Nanobody recognition of an arginine-rich loop on signal peptidase I

An arginine dominates this binding site. It belongs to a loop of signal peptidase I from Actinomycetes, the target, where further arginines and an aspartate lie close by in the sequence. The starting binder, a nanobody, meets it with two acidic side chains. No protein described here has been made or assayed: the structures and the binding outcomes alike are computed.

Target sequence: MDDNVYVGNAGKDAAVDRGWLLGHFKPDGDPRHSDDLEIKWGVHPRGDRRAQWVRGEERTALQVLVSGRFRVEFPGRSVVLEEQGDYVVWGRGVDHSWVAEEESVVLTVRWPSVPGYAVPQEPAGE
Starting binder sequence: DVQLQESGGGLVQAGGSLRLSCAASGSRISSLDVGWWRQAPGKEREFVARIDHDDGPSLADSVKGRFTISIDSAENTLALQMNRLKPEDTAVYYCFAAAFRGYWGQGTQVTVSS

The two are predicted to dock like this:
């Protein structure tokens, strides 16, 4: 097919690129290739978490709960996504972490999708 | 369609080491979100380690500095190297992979005697 249309299933496609469905890492010419945003289908068993906070992230992020109970942690607050369609958005530079309080499926959108994009930490030398 | 099989468990003295292995079929393990969980008697299954997409491995605080998680792409296996084992590490250890849905292995018993 070269009609520039891709049809898929996020759960089936998630076995490639560790759940990322769309972004700069898709082949040129694929409708899923984009420098504008990247999208992940995340499947999380109960207790899944990041041991370390994400710091210095330049992307803006959106997480939407497809199913389950998923807690997103920020400095000084946390947000629990607990009903289908609950979502949270955070902007550039917001440190965060997360914990799946129950088995959860989460759709993550981040933008932009450009390699080498990073927010510098405080400069060394004072 | 993904099948996972753990091996490498057993009985070991406190301070000893074990290496767990999880063989995958039906998909390439390097293309999945993967990790290890464990369940001690009378407790809920708890997170041990995962390989994060962007940042390399993540480990629970209770095992940091003692356990190492890795992938062997040639063998299509996920490994957990467990050093300086303590009695509180006694549990059934489970391999997990996220693909179409979550897939679990049958588990392998690790028993650490004092």
């Amino acid at each position: 097919m070269d009609d520039n249309v891709y049809v898929g299933n996020a759960g089936k496609d998630a076995a490639v690129d560790r759940g990322w469905l769309l972004g700069h890492f898709k082949p040129d010419g694929d409708p899923r290739h984009s420098d504008d945003l990247e999208i992940k289908w995340g499947v999380h068993p109960r207790g899944d978490r990041r041991a370390q906070w994400v710091r210095g992230e330049e992307r803006t992020a959106l997480q939407v709960l497809v199913s389950g109970r998923f807690r997103v942690e920020f400095p000084g607050r946390s947000v629990v996504l607990e009903e289908q369609g609950d979502y949270v958005v955070w902007g550039r530079g917001v440190d965060h972490s997360w914990v799946a309080e129950e088995e959860s499926v989460v759709l993550t959108v981040r933008w932009p999708s450009v390699p080498g994009y990073a927010v510098p930490q405080e400069p060394a030398g004072e | 369609d993904v099948q996972l099989q753990e091996s490498g468990g057993g009985l070991v003295q406190a301070g000893g080491s074990l290496r767990l292995s999880c063989a995958a079929s039906g998909s390439r393990i390097s293309s999945l979100d993967v990790g290890w969980w464990r369940q001690a008697p009378g407790k809920e299954r708890e997170f041990v380690a995962r390989i994060d997409h962007d940042d390399g491995p993540s480990l629970a605080d209770s095992v940091k500095g003692r356990f190492t998680i890795s992938i062997d792409s040639a063998e299509n296996t996920l490994a957990l190297q467990m050093n300086r084992l303590k009695p509180e590490d006694t549990a059934v250890y489970y391999c997990f992979a996220a693909a179409f849905r979550g897939y679990w292995g049958q588990g392998t018993q690790v028993t650490v005697s004092s």

Numbering runs sequentially along each chain rather than following an antibody scheme. The arginine is target Arg50. In the starting model, binder Asp52 and Asp55, both in CDR2, form salt bridges with it, while the binder's own Arg50 pairs with target Asp48. Binder Asp33 in CDR1 pairs with target Lys40, and Asp54 in CDR2 pairs with target Arg110. CDR3 contributes mostly nonpolar contacts, with Phe96 against target Pro45 and Phe100 against target Gly11 and Lys12. Each mutant below is built from the running best, and its edits are carried forward only if it is predicted to be an improvement.

Our calculations indicate that Ser30 to Lys, Asp55 to Arg and Phe96 to Asn, made together, strongly disfavor complex formation with the target. In the starting design, Ser30 in CDR1 only grazes target Arg18, Asp55 pairs with target Arg50, and Phe96 lies against target Pro45. The mutant yields no dependable modelled pose, so its new contacts cannot be read. One likely factor is the positive charge brought towards two target arginines, but the three edits are not separated.

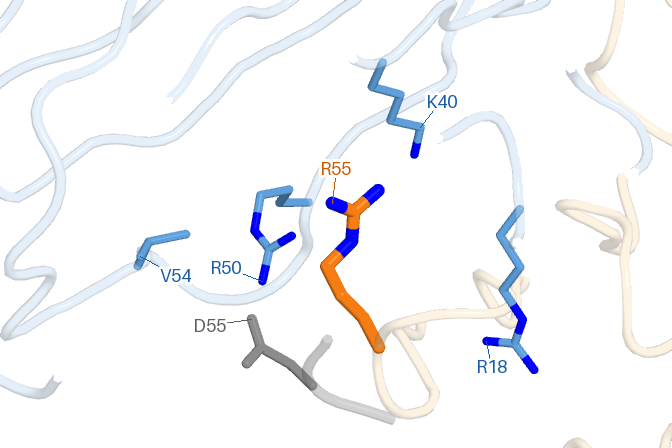
Close-up of Asp55 to Arg, laid onto the earlier design's pose, with the old side chain in gray, the new one in orange and target residues Arg18, Lys40, Arg50 and Val54 in blue. Here and below, any dashes link polar atoms that lie close in one sampled model; only those that persist from model to model count as bonds in the text.

Consider Ser30 to Gly with Asp55 to Gln. Relative to the running best, the predicted affinity of this binder for the target is raised, and both edits are carried forward. Gly30 forms a backbone hydrogen bond to target Arg18. Gln55 gives up the salt bridge with target Arg50 but makes a backbone hydrogen bond to it and touches target Val54. Elsewhere, binder Arg28 reaches target Glu122, Leu32 gains a backbone hydrogen bond to target Arg18, and Asp54 meets target Tyr117. Asp52 still pairs with target Arg50, which may be why the loss of one acid is tolerated.

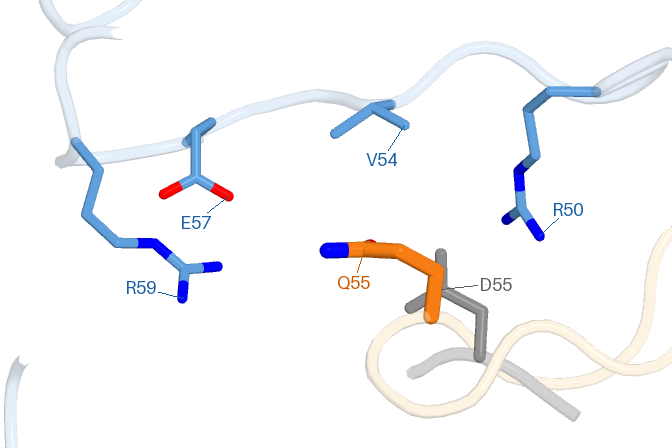
Close-up of Asp55 to Gln, with target residues Arg50, Val54, Glu57 and Arg59.

The binder bearing Arg28 to Lys, Gln55 to Lys and Phe100 to Leu is predicted to underperform the running best by a wide margin. Lys28 loses the contact with target Glu122. Leu100 keeps the backbone pairing with target Gly11 and adds a contact with target Trp41, whereas Lys55 rests against target Arg50. Hydrogen bonds from binder Gly30, Gly56 and Ser58 to the target also disappear. Repulsion between Lys55 and target Arg50 probably contributes, although the edits were made together.

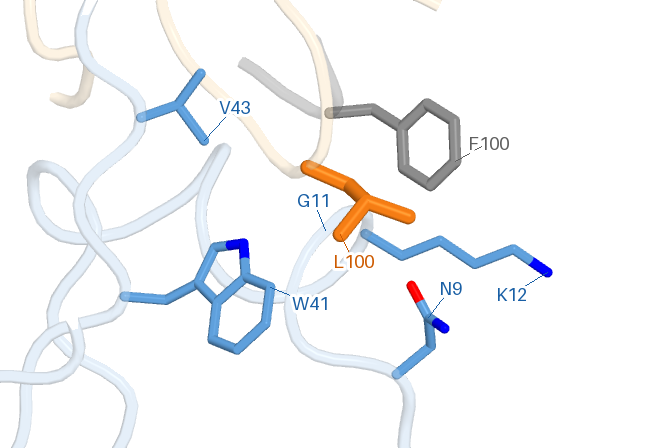
Close-up of Phe100 to Leu, with target residues Asn9, Gly11, Lys12, Trp41 and Val43.

Asp52 to Ile combined with Phe96 to Arg is likely, relative to the running best, strongly detrimental to binding the target. Before the edits, Asp52 in CDR2 holds a salt bridge with target Arg50, and Phe96 in CDR3 covers target Pro45. The model of the mutant settles on no trustworthy pose. Ile has no charge with which to answer target Arg50, a plausible part of the loss, but the change at Phe96 may share in it.

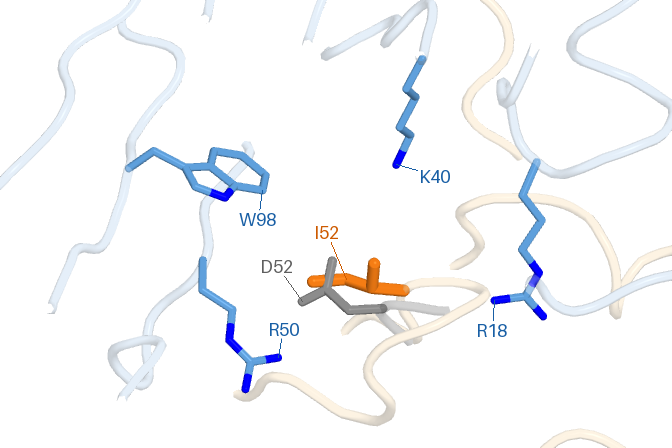
Close-up of Asp52 to Ile, laid onto the earlier design's pose, with target residues Arg18, Lys40, Arg50 and Trp98.

Annotation for the binder: Leu32 to Glu, Phe100 to Gln and Gly102 to Phe are predicted to make it bind the target much worse. Leu32 in CDR1 packs against target Ala15 and hydrogen-bonds through its backbone to target Arg18. Phe100 in CDR3 covers target Gly11 and pairs with it backbone to backbone, and Gly102 merely approaches target Val43. No reliable pose emerges for the mutant. Polar side chains at positions 32 and 100 probably suit these nonpolar contacts poorly, though neither is tested alone.

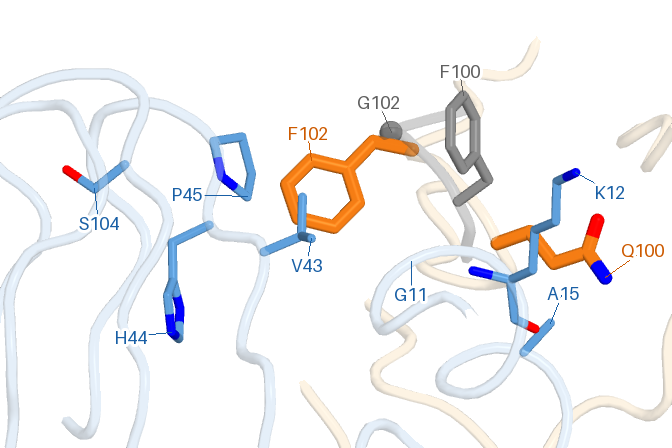
Close-up of Phe100 to Gln and Gly102 to Phe, laid onto the earlier design's pose, with target residues Gly11, Lys12, Ala15, Val43, His44, Pro45 and Ser104.

Our calculations indicate that Arg50 to Lys with Ile51 to Ser, both in CDR2, disfavors complex formation with the target. The binder's Arg50 pairs with target Asp48 and packs on target Trp98, despite lying near target Lys40. Lys50 keeps the salt bridge and hydrogen-bonds to the backbone of target Arg49, but it loses Trp98. Position 51 has only a marginal contact with target Arg18 before and after. Binder Asp54 also loses target Arg59 and Tyr117, and Arg28 loses target Glu122. The missing Trp98 contact may explain part of the decline.

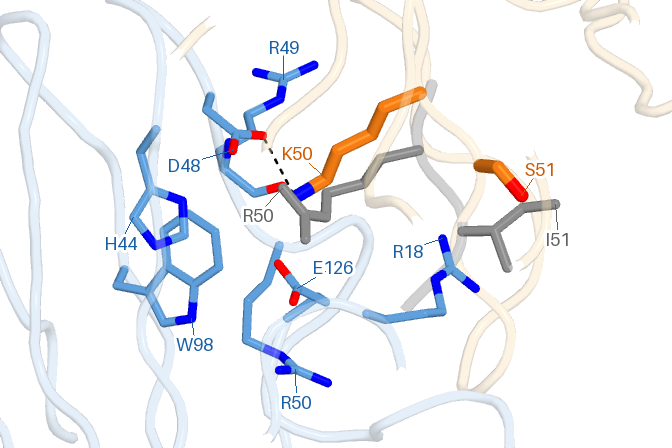
Close-up of Arg50 to Lys and Ile51 to Ser, with target residues Arg18, His44, Asp48, Arg49, Arg50, Trp98 and Glu126.

Consider Gly56 to Glu with Phe100 to Tyr. Relative to the running best, the predicted affinity of this binder for the target is lowered. Glu56 no longer offers the backbone hydrogen bond that Gly56 in CDR2 makes to target Arg50. Tyr100 keeps both the backbone pairing and the packing on target Gly11. Around them, His53 loses its hydrogen bond to target Trp20, and Asp54 loses its salt bridges with target Arg59 and Arg110, while Ile51 gains target Arg18 and Gln55 gains target Pro120. Since Tyr100 preserves its contacts, the disturbance in CDR2 may matter more, but the pair is not separated.

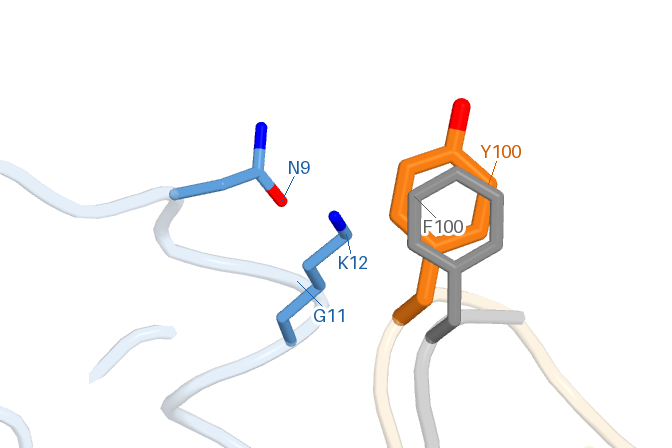
Close-up of Phe100 to Tyr, with target residues Asn9, Gly11 and Lys12.

The binder bearing His53 to Asn and Ser58 to Asp is predicted to outperform the running best by a wide margin, and both CDR2 edits are carried forward. His53 touches target Arg18, Trp20, Lys40 and Pro120, while Asn53 meets only target Val119. Ser58 packs on target Arg50 and hydrogen-bonds to Gln52 and the backbone of Ala51. Asp58 packs on both Arg50 and Ala51 and bonds to the backbone of Ala51 and Gln52. The binder's Arg50 also gains a hydrogen bond to the backbone of target Arg49, though Gln55 loses its contacts with target Arg50 and Val54. A negative charge at position 58, beside target Arg50, is a plausible source of the gain, but the contribution of Asn53 is not isolated.

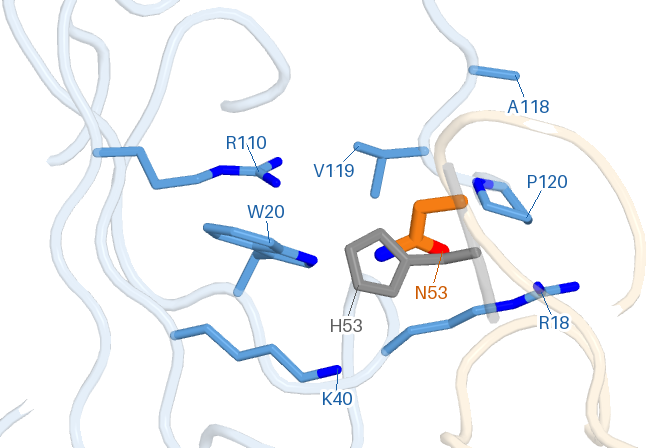
Close-up of His53 to Asn, with target residues Arg18, Trp20, Lys40, Arg110, Ala118, Val119 and Pro120.

Ser27 to Tyr, Arg50 to His and Asp58 to Asn are, as a set, likely detrimental to binding the target relative to the running best. Tyr27 in CDR1 packs on target Ala15, which Ser27 only grazes. His50 retains target Trp98 but loses the salt bridge with target Asp48 and the hydrogen bond to Arg49. Asn58 still packs on target Arg50 and bonds to the backbone of Arg49 and Ala51. Gln55 and Ala98 gain contacts as well, so the lost charge pairing at position 50 and the lost negative charge at position 58 may outweigh these additions.

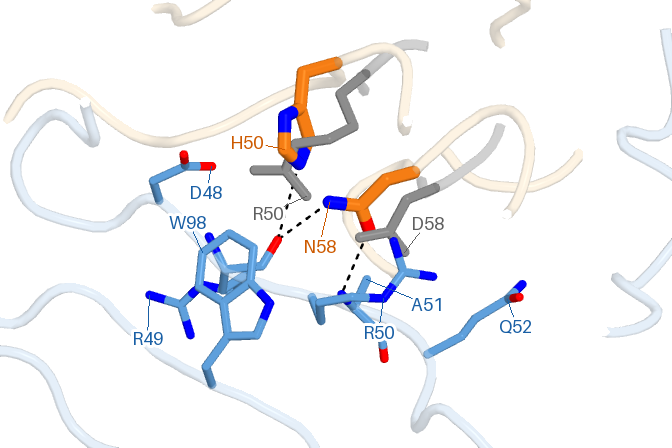
Close-up of Arg50 to His and Asp58 to Asn, with target residues Asp48, Arg49, Arg50, Ala51, Gln52 and Trp98.

Annotation for the binder: Pro57 to Ala, Asp58 to Asn and Leu59 to Phe, adjacent edits in CDR2, are predicted to make it bind the target worse. Ala57 loses a faint contact with target Gln52, while Phe59 gains a backbone hydrogen bond to that residue. Asn58 keeps only weak contact with target Arg50 and Gln52, in place of Asp58's packing and hydrogen bonds. Arg28 also loses its salt bridge with target Glu122. The missing negative charge near target Arg50 is a reasonable suspect, though not an isolated one.

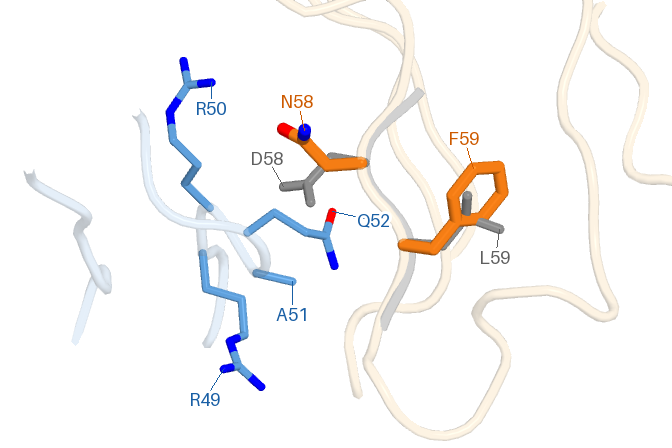
Close-up of Asp58 to Asn and Leu59 to Phe, with target residues Arg49, Arg50, Ala51 and Gln52.

Our calculations indicate that Ser27 to Thr, Ser31 to Phe and Arg101 to Trp together disfavor complex formation with the target. Phe31 in CDR1 adds packing on target Val16 and preserves the backbone pairing of Ser31 with target Arg18. Thr27 and Trp101 lose only the slight contacts that Ser27 and Arg101 have with target Ala15 and Val43. Gln55 gains target Arg50, whereas Arg28 loses target Glu122. These contacts do not clearly explain the result.

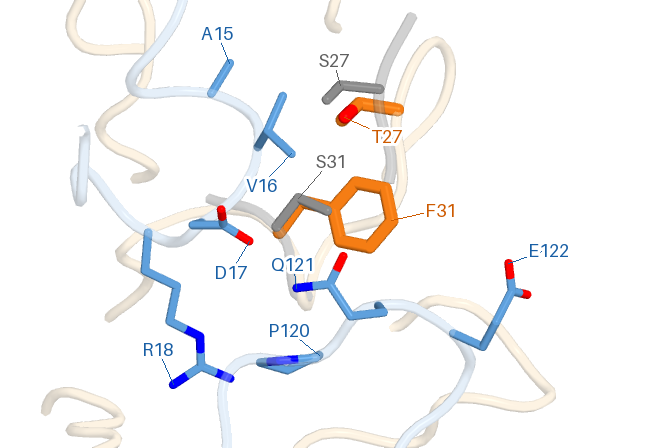
Close-up of Ser27 to Thr and Ser31 to Phe, with target residues Ala15, Val16, Asp17, Arg18, Pro120, Gln121 and Glu122.

Consider Ser27 to Gly with Arg50 to Gln. Relative to the running best, the predicted affinity of this binder for the target is greatly lowered. Ser27 has little contact to lose. The binder's Arg50, by contrast, joins a salt bridge with target Asp48, a hydrogen bond to the backbone of Arg49 and packing on Trp98. The mutant has no pose that can be trusted. Gln is polar but uncharged, so it cannot replace the salt bridge, which probably contributes to the loss.

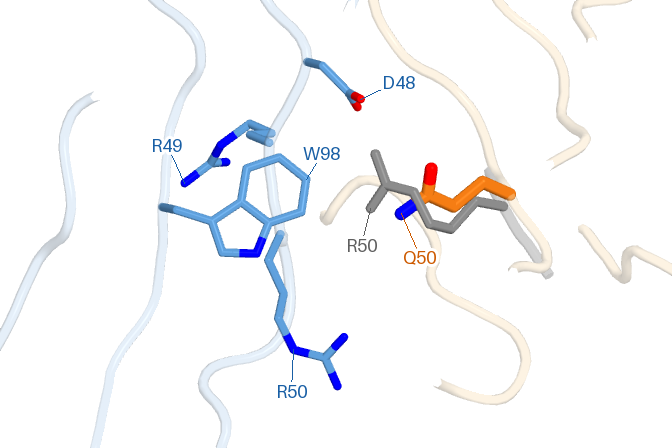
Close-up of Arg50 to Gln, laid onto the earlier design's pose, with target residues Asp48, Arg49, Arg50 and Trp98.

The binder bearing Ser27 to Arg, Arg50 to Trp and Ala99 to Leu is predicted to underperform the running best by a wide margin. Position 27 is again near target Ala15, the binder's Arg50 still pairs with target Asp48, and Ala99 in CDR3 packs on target Ala15. The modelling gives no convincing arrangement for the mutant. Trp at position 50 is aromatic but cannot supply the positive charge that target Asp48 meets in the running best, a likely handicap. Leu99 cannot be judged from this combination.

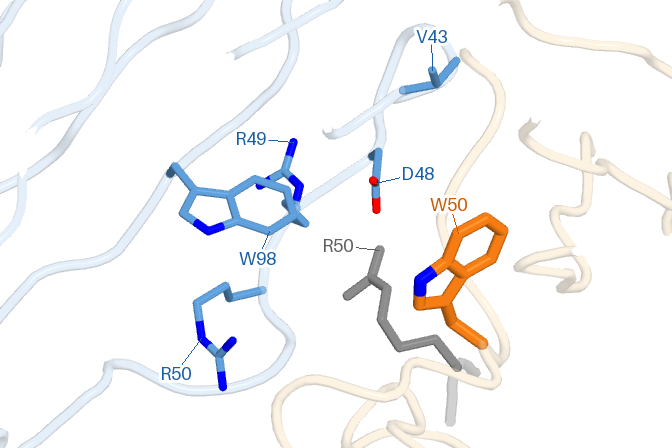
Close-up of Arg50 to Trp, with target residues Val43, Asp48, Arg49, Arg50 and Trp98.

Leu32 to Asp with Asn53 to His is likely, relative to the running best, strongly detrimental to binding the target. Asp32 exchanges packing on target Ala15 for a hydrogen bond to target Trp20 and a salt bridge with target Lys40. His53, the residue of the starting design, leaves target Val119 for Trp20 and Tyr117. Binder Gly30, Ser31 and Ile51 all lose their contacts with target Arg18. The new polar contacts may not repay the lost nonpolar one at position 32, but the return of His53 may also play a part.

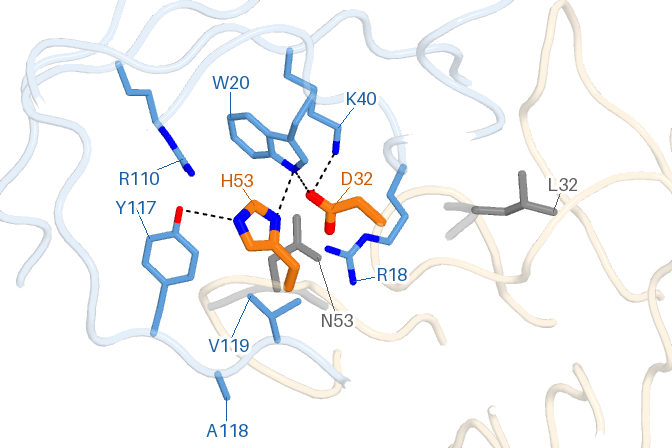
Close-up of Leu32 to Asp and Asn53 to His, with target residues Arg18, Trp20, Lys40, Arg110, Tyr117, Ala118 and Val119.

Annotation for the binder: Asp52 to Arg and Phe96 to Tyr are predicted to make it bind the target much worse. Asp52 pairs with target Arg50, and Arg52 instead places a like charge near it. Tyr96 still packs on target Pro45 and adds a hydrogen bond to the backbone of target Val43. Asp58 loses its packing on target Arg50, and Arg28 loses target Glu122. With the contacts of position 96 largely intact, charge repulsion at position 52 is the likelier cause.

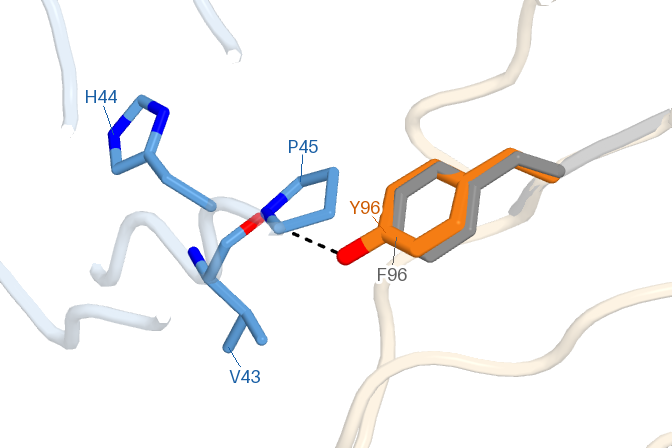
Close-up of Phe96 to Tyr, with target residues Val43, His44 and Pro45.

Our calculations indicate that Ser27 to Leu, Asp54 to Glu and Gly102 to Asp, taken together, strongly disfavor complex formation with the target. Asp54 in CDR2 forms salt bridges with target Arg59 and Arg110 and packs on Tyr117, although target Glu57 is uncomfortably close. Ser27 and Gly102 have only slight contacts. No firm pose is obtained for the mutant. Glu keeps the charge but is longer, which may fit less well here; the other two edits leave this uncertain.

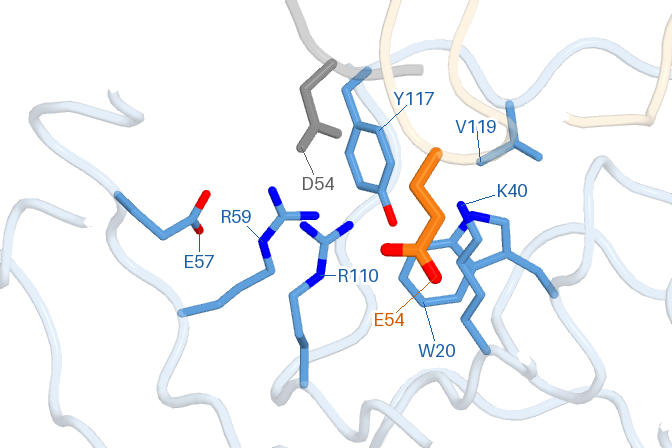
Close-up of Asp54 to Glu, laid onto the earlier design's pose, with target residues Trp20, Lys40, Glu57, Arg59, Arg110, Tyr117 and Val119.

Consider Asn53 to Ser with Asp58 to Asn. Relative to the running best, the predicted affinity of this binder for the target is greatly lowered. Ser53 trades target Val119 for packing on Arg18 and a hydrogen bond to Trp20. Asn58 still bonds to target Gln52 and the backbone of Ala51, but no longer packs on target Arg50. Hydrogen bonding therefore survives at position 58 while the negative charge is gone, which suggests that the charge matters, with the caveat that position 53 changes too.

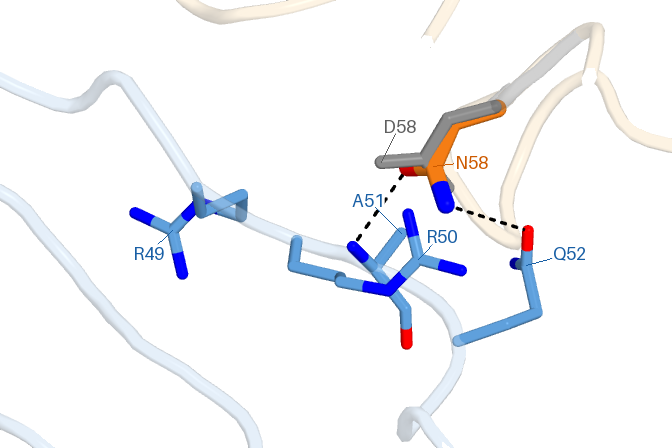
Close-up of Asp58 to Asn, with target residues Arg49, Arg50, Ala51 and Gln52.

The binder bearing Asp54 to Gln and Leu59 to Phe is predicted to perform like the running best, so neither edit is carried forward. Gln54 loses the salt bridges with target Arg59 and Arg110 and the contact with Tyr117, keeping a hydrogen bond to Arg110. Phe59 has the same slight contact with target Ala51 and Gln52 as Leu59. Removing a negative charge from the neighborhood of target Glu57 may offset the lost salt bridges.

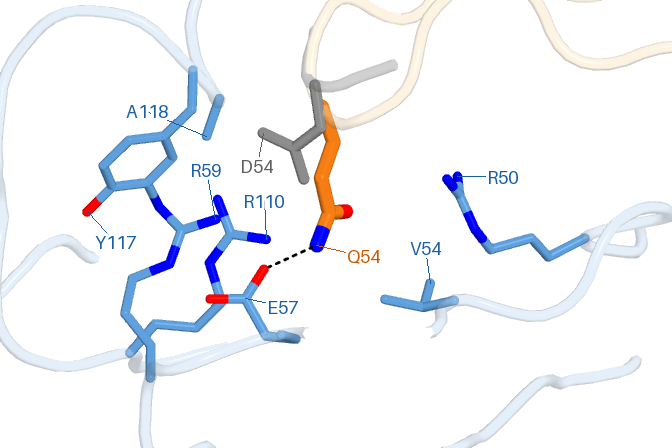
Close-up of Asp54 to Gln, with target residues Arg50, Val54, Glu57, Arg59, Arg110, Tyr117 and Ala118.

Gly30 to Asp, Asn53 to Thr and Ala99 to Phe are together likely beneficial for binding the target, relative to the running best, and all three are carried forward. Asp30 keeps the backbone hydrogen bond to target Arg18. Thr53 moves from target Val119 to Arg18. Phe99 packs on target Ala14 as well as Ala15. Leu32 regains its backbone hydrogen bond to target Arg18, and Phe47 and Gln55 gain target Ala51 and Val54, while Arg28 loses target Glu122. The larger nonpolar surface of Phe99 is a plausible contributor, but the three edits are not tested apart.

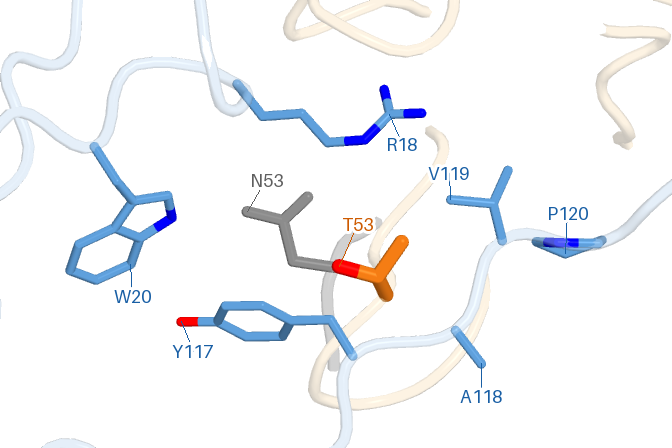
Close-up of Asn53 to Thr, with target residues Arg18, Trp20, Tyr117, Ala118, Val119 and Pro120.

This last mutant is the best design overall, and it is predicted to bind far better than the starting binder. It differs from the start at five positions: Asp30, Thr53, Gln55, Asp58 and Phe99. In its model, Asp52 and Asp58 both form salt bridges with target Arg50.

Final binder sequence: DVQLQESGGGLVQAGGSLRLSCAASGSRIDSLDVGWWRQAPGKEREFVARIDTDQGPDLADSVKGRFTISIDSAENTLALQMNRLKPEDTAVYYCFAAFFRGYWGQGTQVTVSS

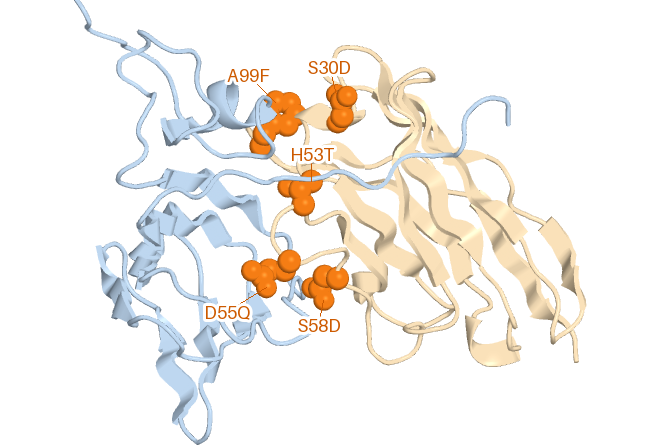
The whole final complex, with the target in pale blue, the binder in pale orange and the side chains that differ from the start shown as orange spheres.

What this target wants from a binder, so far as the predictions show, is negative charge around target Arg50, one positive charge for target Asp48, and nonpolar cover at the edges. Asp is favored at positions 52 and 58: Ile and Arg at 52, and Asn at 58, appear only in weaker mutants, though always beside other edits. At position 55 the predictions favor neutral Gln over Lys or Arg. Arg is favored at position 50, where it combines a salt bridge to target Asp48 with packing on target Trp98; Lys, His, Gln and Trp all occur in losing combinations.

Near target Arg18, Gly and then Asp at position 30 belong to improved mutants, whereas Lys does not. Position 53 favors Asn and then Thr in the combinations tried, without a clear explanation from the contacts. Leu at position 32 and Phe at position 99 suit the nonpolar surface of target Ala15, and acids at position 32 are best avoided. Phe96 and Phe100 are sensible to keep against target Pro45 and Gly11, but the evidence is confounded, since Tyr at either position retains the main contacts. Asp54 appears less essential than its salt bridges suggest, because a mutant with Gln there is predicted to bind equally well. Above all, the predictions advise against placing Lys or Arg at positions 52 and 55, next to target Arg50.